Scientist: The target is a two-component system response regulator from Pseudomonas: MSDTKIIAIVDDDESVRLALDGLLRSNGYSVRLYANAEAFLDSDAPRTTACLISDIQMPGLTGIQLYETLHADGVSLPVIFITGYPGPPPSIDPALPPPIAFFPKPFSCAQLMACLADVLGR

The starting design is a 68-residue minibinder: SSLERFFLYIKPAIERAFPGLSPRKTRKKIVFAMYVFWTEDEIRDYFKANDQDMYEALLVVYEERRNQ

The two are predicted to dock like this:
Amino acid sequence: MSDTKIIAIVDDDESVRLALDGLLRSNGYSVRLYANAEAFLDSDAPRTTACLISDIQMPGLTGIQLYETLHADGVSLPVIFITGYPGPPPSIDPALPPPIAFFPKPFSCAQLMACLADVLGR
Amino acid sequence: SSLERFFLYIKPAIERAFPGLSPRKTRKKIVFAMYVFWTEDEIRDYFKANDQDMYEALLVVYEERRNQ
Repeated sequence: MSDTKIIAIVDDDESVRLALDGLLRSNGYSVRLYANAEAFLDSDAPRTTACLISDIQMPGLTGIQLYETLHADGVSLPVIFITGYPGPPPSIDPALPPPIAFFPKPFSCAQLMACLADVLGR
Repeated sequence: SSLERFFLYIKPAIERAFPGLSPRKTRKKIVFAMYVFWTEDEIRDYFKANDQDMYEALLVVYEERRNQ
């Protein structure tokens, strides 16, 4: 059985995509990169992804709108948000299930990896 | 250090992903990736002590960011 889980990264910042790709692959994950929420939604990724890491502030659909769209489409996908603001996480519609976590940028590699291990049962 | 481990991983990963990119542009991509996880001070201290070419690339990126 393959033990490799696919992690999807949605972020319009190439530097974030490359940094997360390097971190996750070095820890044994398979990674798929998306420059925007629309590209993620238009692919097979919502059905093949074990955990989504998404920025919140992006052109087009925001990370919150992406989350709302996934819920509306019946996709049950663990989501971790990353954010550029040092303040408290943004409010999410209380009718939606809570995301796994919010990580402010710059964020700890160790905390992210621990969070992913918990989500994926490792 | 975790910074050093990440740098040693990300440098060849970027080189493989962008094999036609000049060394100067490659180093800039590496610098931008480092900022995702570490502060300016952490990156500068590591590169100043360990990799002068990367230290110089960091200074260029720093000046570009301050001018925006």

Colleague: All structures and outcomes here are computed, and none is confirmed by experiment.

Scientist: The first candidate changes binder phenylalanine 6 to aspartate and phenylalanine 37 to tyrosine. Both original rings touch target Ala19 and Leu23, and Phe37 also reaches target Leu20, Phe107 and Cys109. What happens?

Colleague: It scores far below the start, which remains the working design. No reliable binding arrangement emerges. A charge and a hydroxyl probably suit this nonpolar patch poorly, though their effects cannot be separated here.

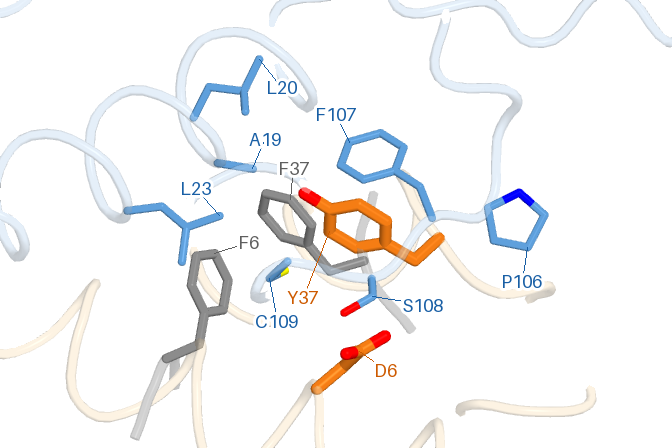
Phenylalanine 37 to tyrosine and phenylalanine 6 to aspartate, with old side chains gray, new ones orange, and target residues, including Ala19, Leu23 and Phe107, blue. Only one of the repeated predictions is pictured each time, with dashes for its possible hydrogen bonds; the description keeps to bonds found in a majority of the models.

Scientist: What about binder valine 36 to methionine? The valine, in the second helix, rests against target Ser15, Val16, Ala19 and Phe107.

Colleague: Predicted binding is reduced, and the binder's placement is uncertain. Methionine is also nonpolar, but may be too long for the space valine fills.

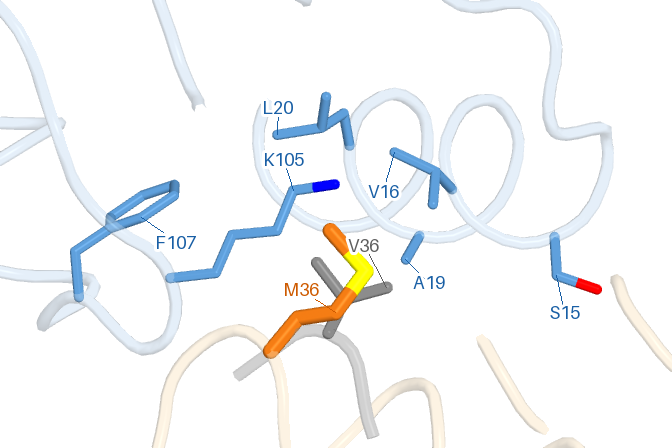
Valine 36 to methionine, near target Ser15, Val16, Ala19 and Phe107.

Scientist: Next come binder arginine 5 to isoleucine and phenylalanine 37 to glycine. The arginine only grazes target Ser26, while the ring fills the nonpolar patch.

Colleague: The calculation strongly disfavors this pair and cannot place it with confidence. Glycine removes the whole ring, which seems the likelier cause, although the other replacement may contribute.

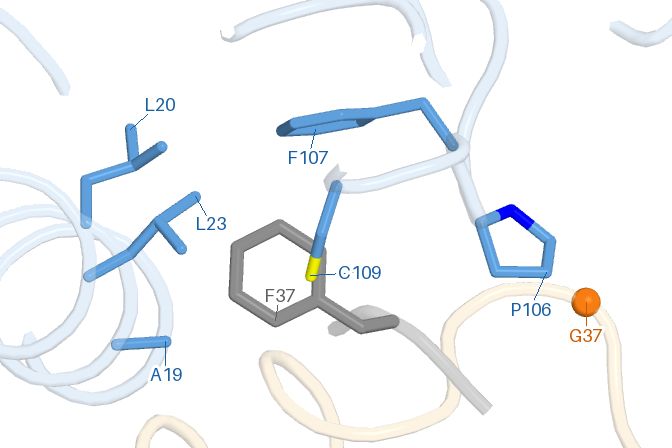
Phenylalanine 37 to glycine, laid onto the earlier design's pose beside target Leu20, Leu23 and Phe107.

Scientist: Suppose the binder changes lysine 29 to asparagine and tyrosine 35 to phenylalanine. The lysine forms a salt bridge with target Glu14, and the tyrosine brushes target Pro106.

Colleague: That candidate is predicted to bind worse, with no dependable geometry. Asparagine is short and neutral, so losing the charge pair is a plausible reason, but neither replacement appears alone.

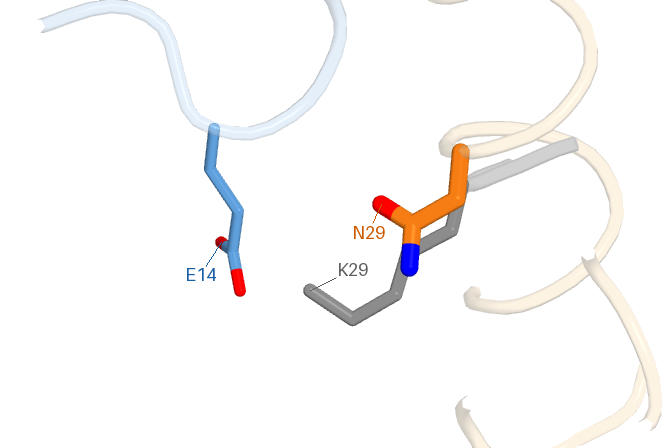
Lysine 29 to asparagine, beside target Glu14.

Scientist: How does binder phenylalanine 37 to serine fare by itself, given the ring's contacts with target Leu20, Leu23 and their neighbors?

Colleague: It is inferior by the score, so the start is still the working design. Its contacts are uncertain, but a small polar side chain presumably cannot cover the hydrophobic surface that the ring buries.

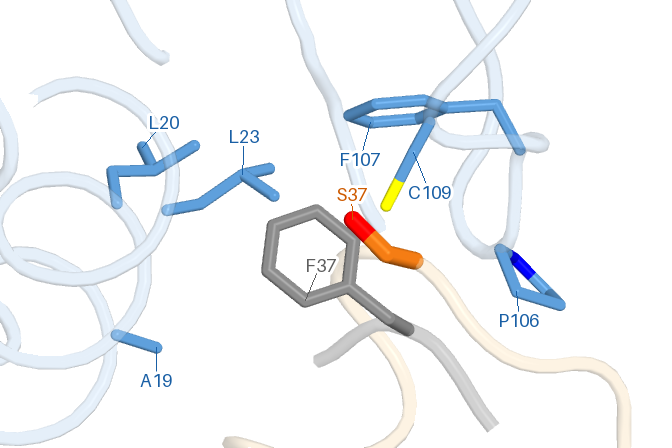
Phenylalanine 37 to serine, among target Ala19, Leu20, Leu23 and Phe107.

Scientist: Another candidate changes binder tyrosine 9 to methionine and phenylalanine 32 to lysine. The tyrosine, in the first helix, leans on target Ser26, and the phenylalanine skims target Ser15.

Colleague: This scores far above the start and becomes the working design. Binder Met9 meets target Gly22 as well as Ser26, and binder Val36 gains a hydrogen bond from its backbone to that of target Phe107. The new lysine still only skims target Ser15. Flexible methionine may settle closer where the target's glycine leaves room, and lysine may suit a largely exposed site, but the credit belongs to the pair.

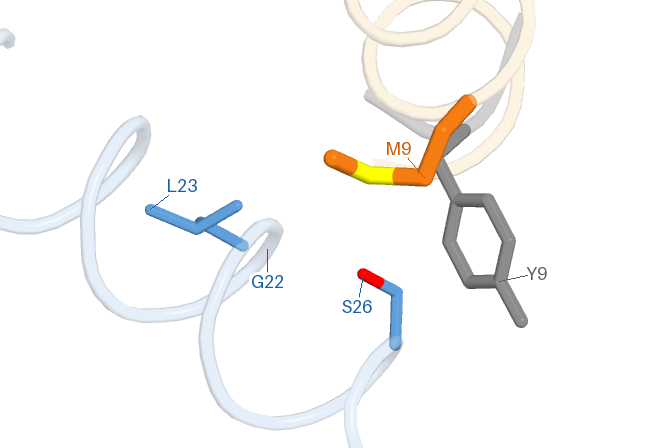
Tyrosine 9 to methionine, alongside target Gly22, Leu23 and Ser26.

Scientist: From there, what follows from binder phenylalanine 6 to leucine and phenylalanine 37 to tryptophan? Phe6 now rests on target Ala19, and Phe37 still occupies the nonpolar patch.

Colleague: Predicted binding is greatly reduced, and no trustworthy complex results. Tryptophan may be too bulky for the patch, and leucine may cover less surface than the ring it replaces.

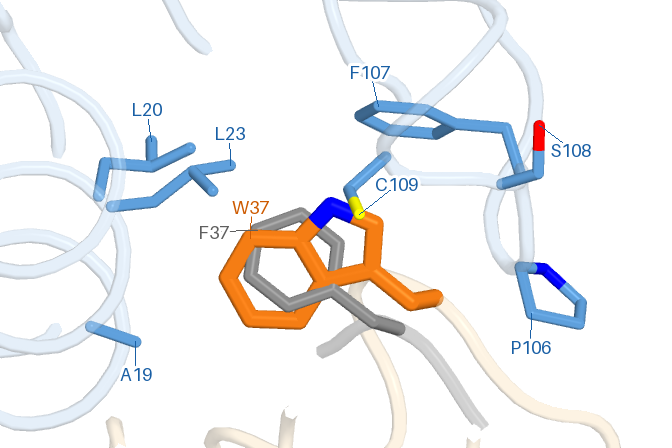
Phenylalanine 37 to tryptophan, with target Leu20, Leu23, Phe107 and Cys109.

Scientist: And binder phenylalanine 6 to valine with isoleucine 10 to leucine? The ring lies on target Ala19, while the isoleucine lightly contacts target Leu18, Ala19 and Gly22.

Colleague: The candidate scores far below the working design. Binder Val6 meets target Gly22 and Leu23, and binder Leu10 and Ile14 meet target Leu18. Binder Met9 reaches target Arg25, and binder Arg5 hydrogen bonds to the backbone of target Ser26. However, the backbone bond to target Phe107 disappears. The binder seems to shift into a poorer fit despite its new contacts.

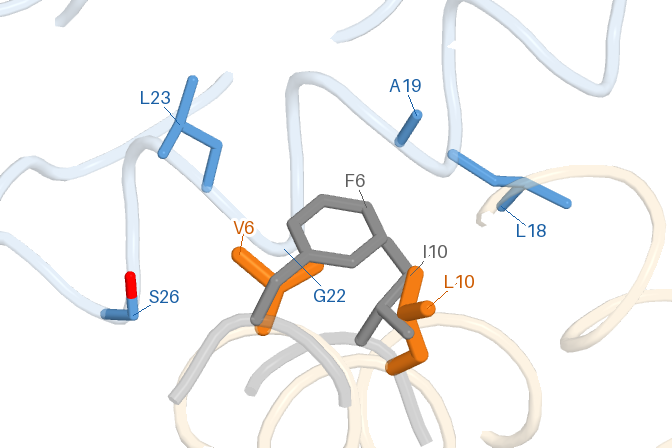
Phenylalanine 6 to valine and isoleucine 10 to leucine, with the old binder laid onto the new pose near target Leu18, Ala19, Gly22 and Leu23.

Scientist: Consider alanine 33 to leucine and valine 36 to alanine in the binder's second helix. Both old residues touch target Ala19, and the valine also contacts target Val16 and Phe107.

Colleague: These are heavily disfavored by the calculation, which finds no convincing placement. Leucine could crowd a tight junction between helices, while alanine could leave a gap where valine sits.

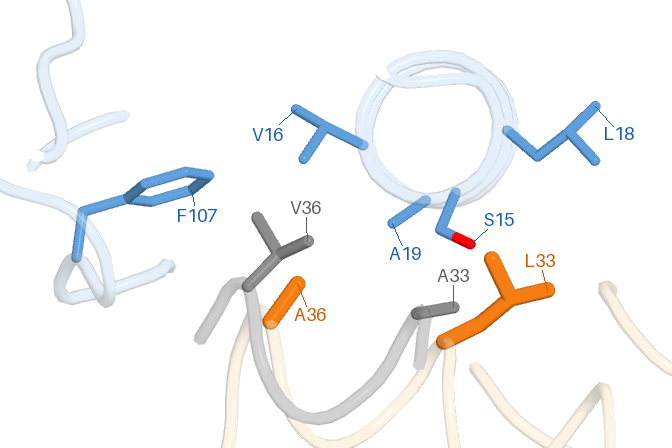
Valine 36 to alanine and alanine 33 to leucine, facing target Val16, Ala19 and Phe107.

Scientist: What does binder alanine 13 to histidine do? This alanine, in the first helix, has no consistent contact with the target.

Colleague: Predicted binding is improved, and the histidine joins the working design. It lies against target Asp21 and Gly22, hydrogen bonding to the aspartate and to the glycine's backbone. Binder Met9 also picks up target Leu23. The larger side chain probably extends the interface across a gap that alanine cannot span.

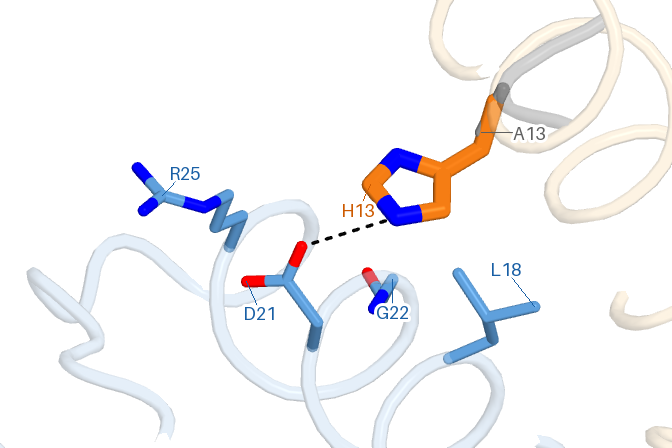
Alanine 13 to histidine, near target Asp21, Gly22 and Arg25.

Scientist: Now take binder alanine 17 to leucine, in the first helix, and tyrosine 62 to alanine, in the fourth. Neither old residue keeps any contact with the target.

Colleague: The pair is superior by the score, and both replacements are carried forward. Binder Leu17 just brushes target Leu18 and Asp21, while binder Ala62 makes no lasting contact. Leucine may add a little cover at the rim, but the contacts do not really explain the gain.

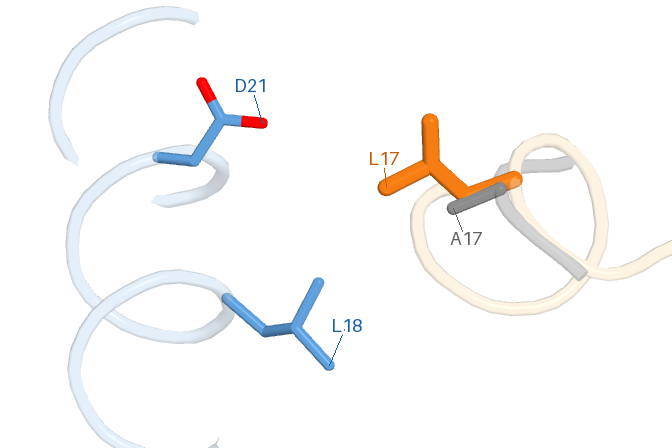
Alanine 17 to leucine, beside target Leu18 and Asp21.

Scientist: What if binder phenylalanine 37 to tyrosine comes alone? The ring still touches target Ala19, Leu20, Leu23, Phe107 and Cys109.

Colleague: It is predicted to bind worse than the working design. Tyrosine hydrogen bonds to the backbone of target Ala19 but loses contact with target Leu20. The bond apparently does not repay the cost of burying a hydroxyl and disturbing the packing.

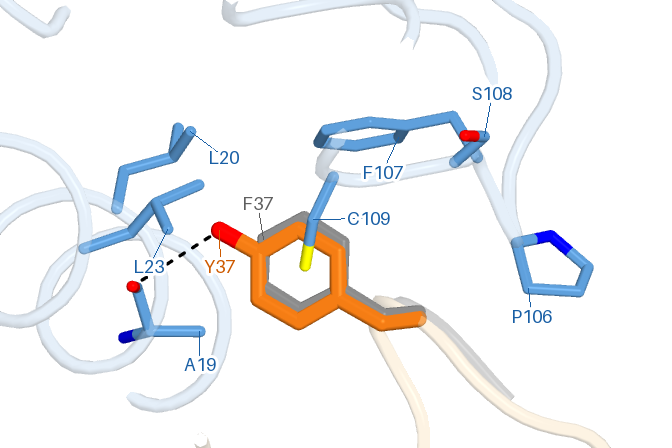
Phenylalanine 37 to tyrosine, among target Ala19, Leu20, Leu23 and Phe107.

Scientist: How about binder lysine 32 to arginine, where the lysine hardly reaches target Ser15?

Colleague: Predicted binding is essentially unchanged, and lysine stays. Arginine makes the same glancing contact, so these long, positive side chains seem interchangeable here.

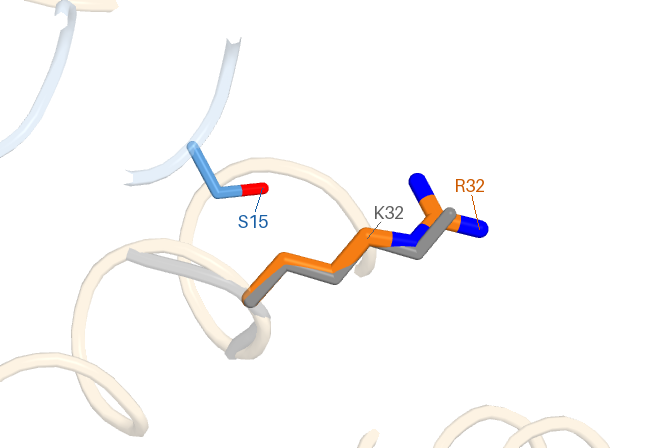
Lysine 32 to arginine, next to target Ser15.

Scientist: And binder histidine 13 to phenylalanine? In the working design, the histidine sits against target Asp21 and Gly22 and hydrogen bonds to the aspartate.

Colleague: The two score about level, so histidine is retained. Phenylalanine gives up the hydrogen bond, keeps the packing and adds target Arg25. Either a ring's bulk matters more than the bond, or the added contact offsets its loss.

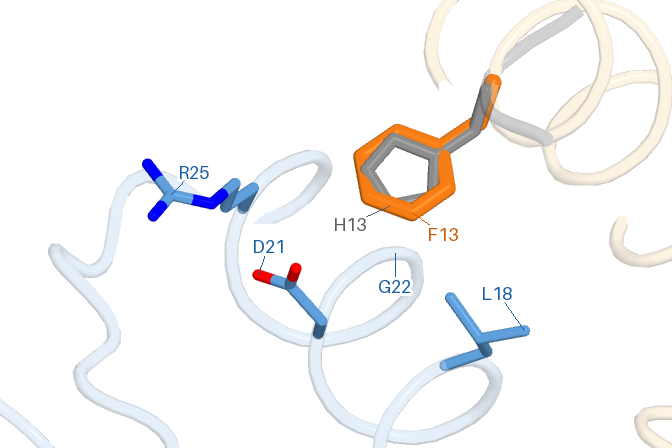
Histidine 13 to phenylalanine, with target Asp21, Gly22 and Arg25.

Scientist: Take binder lysine 32 to histidine with valine 36 to asparagine. The lysine grazes target Ser15, and the valine nestles against target Val16, Ala19 and Phe107.

Colleague: This candidate scores below the working design. The histidine still only grazes target Ser15, while the asparagine hydrogen bonds to that serine's side chain and backbone. It keeps target Val16 and the backbone bond to Phe107, but no longer packs against target Ala19 or Phe107. Binder Phe37 also loses target Leu20. Polar bonds seem a poor exchange for valine's nonpolar fit, though the histidine may share responsibility.

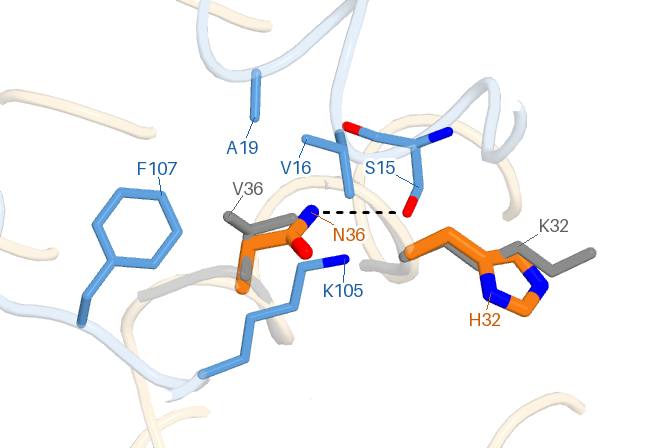
Valine 36 to asparagine and lysine 32 to histidine, near target Ser15, Val16, Ala19 and Phe107.

Scientist: What about binder isoleucine 10 to phenylalanine and alanine 33 to phenylalanine? The isoleucine lightly touches target Leu18, Ala19 and Gly22, and the alanine sits against target Ala19.

Colleague: The result is far inferior by the score, with no reliable bound arrangement. The added rings probably overfill the space around target Ala19, although either could be the main cause.

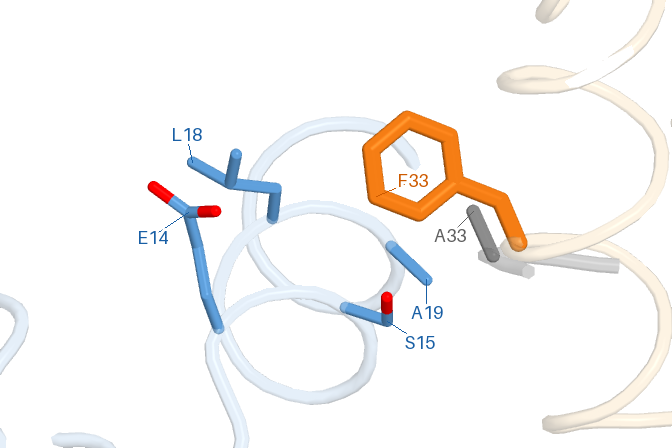
Alanine 33 to phenylalanine, facing target Ser15, Leu18 and Ala19.

Scientist: Which design ranks highest overall?

Colleague: It combines binder tyrosine 9 to methionine, alanine 13 to histidine, alanine 17 to leucine, phenylalanine 32 to lysine and tyrosine 62 to alanine. It is predicted to bind far better than the start, with a confidently modelled interface.

Its sequence is: SSLERFFLMIKPHIERLFPGLSPRKTRKKIVKAMYVFWTEDEIRDYFKANDQDMYEALLVVAEERRNQ

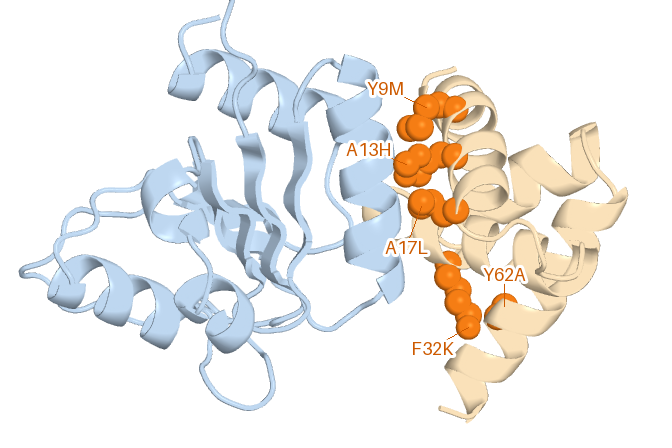
The whole final complex, with the target pale blue, the binder pale orange and side chains that differ from the start as orange spheres.

Scientist: So what does this target want from a binder?

Colleague: The predictions favor a closely fitted nonpolar center over target Ala19, Leu20, Leu23 and Phe107. On the binder, that means phenylalanine at 37 and compact valine at 36, both supported by single replacements. Paired replacements also suggest keeping phenylalanine at 6, isoleucine at 10, a small alanine at 33 and a positive lysine at 29 opposite target Glu14. Binder Phe18 and Trp38 contact target Leu18 and Cys109, respectively, but are never varied.

Around that center, the predictions favor a ring at binder position 13, either histidine or phenylalanine, reaching target Asp21 and Gly22. Binder Met9 and Leu17 each belong to a favored pair, and position 32 accepts lysine or arginine. The calculations argue against resizing the central side chains or making them polar, even when that adds hydrogen bonds.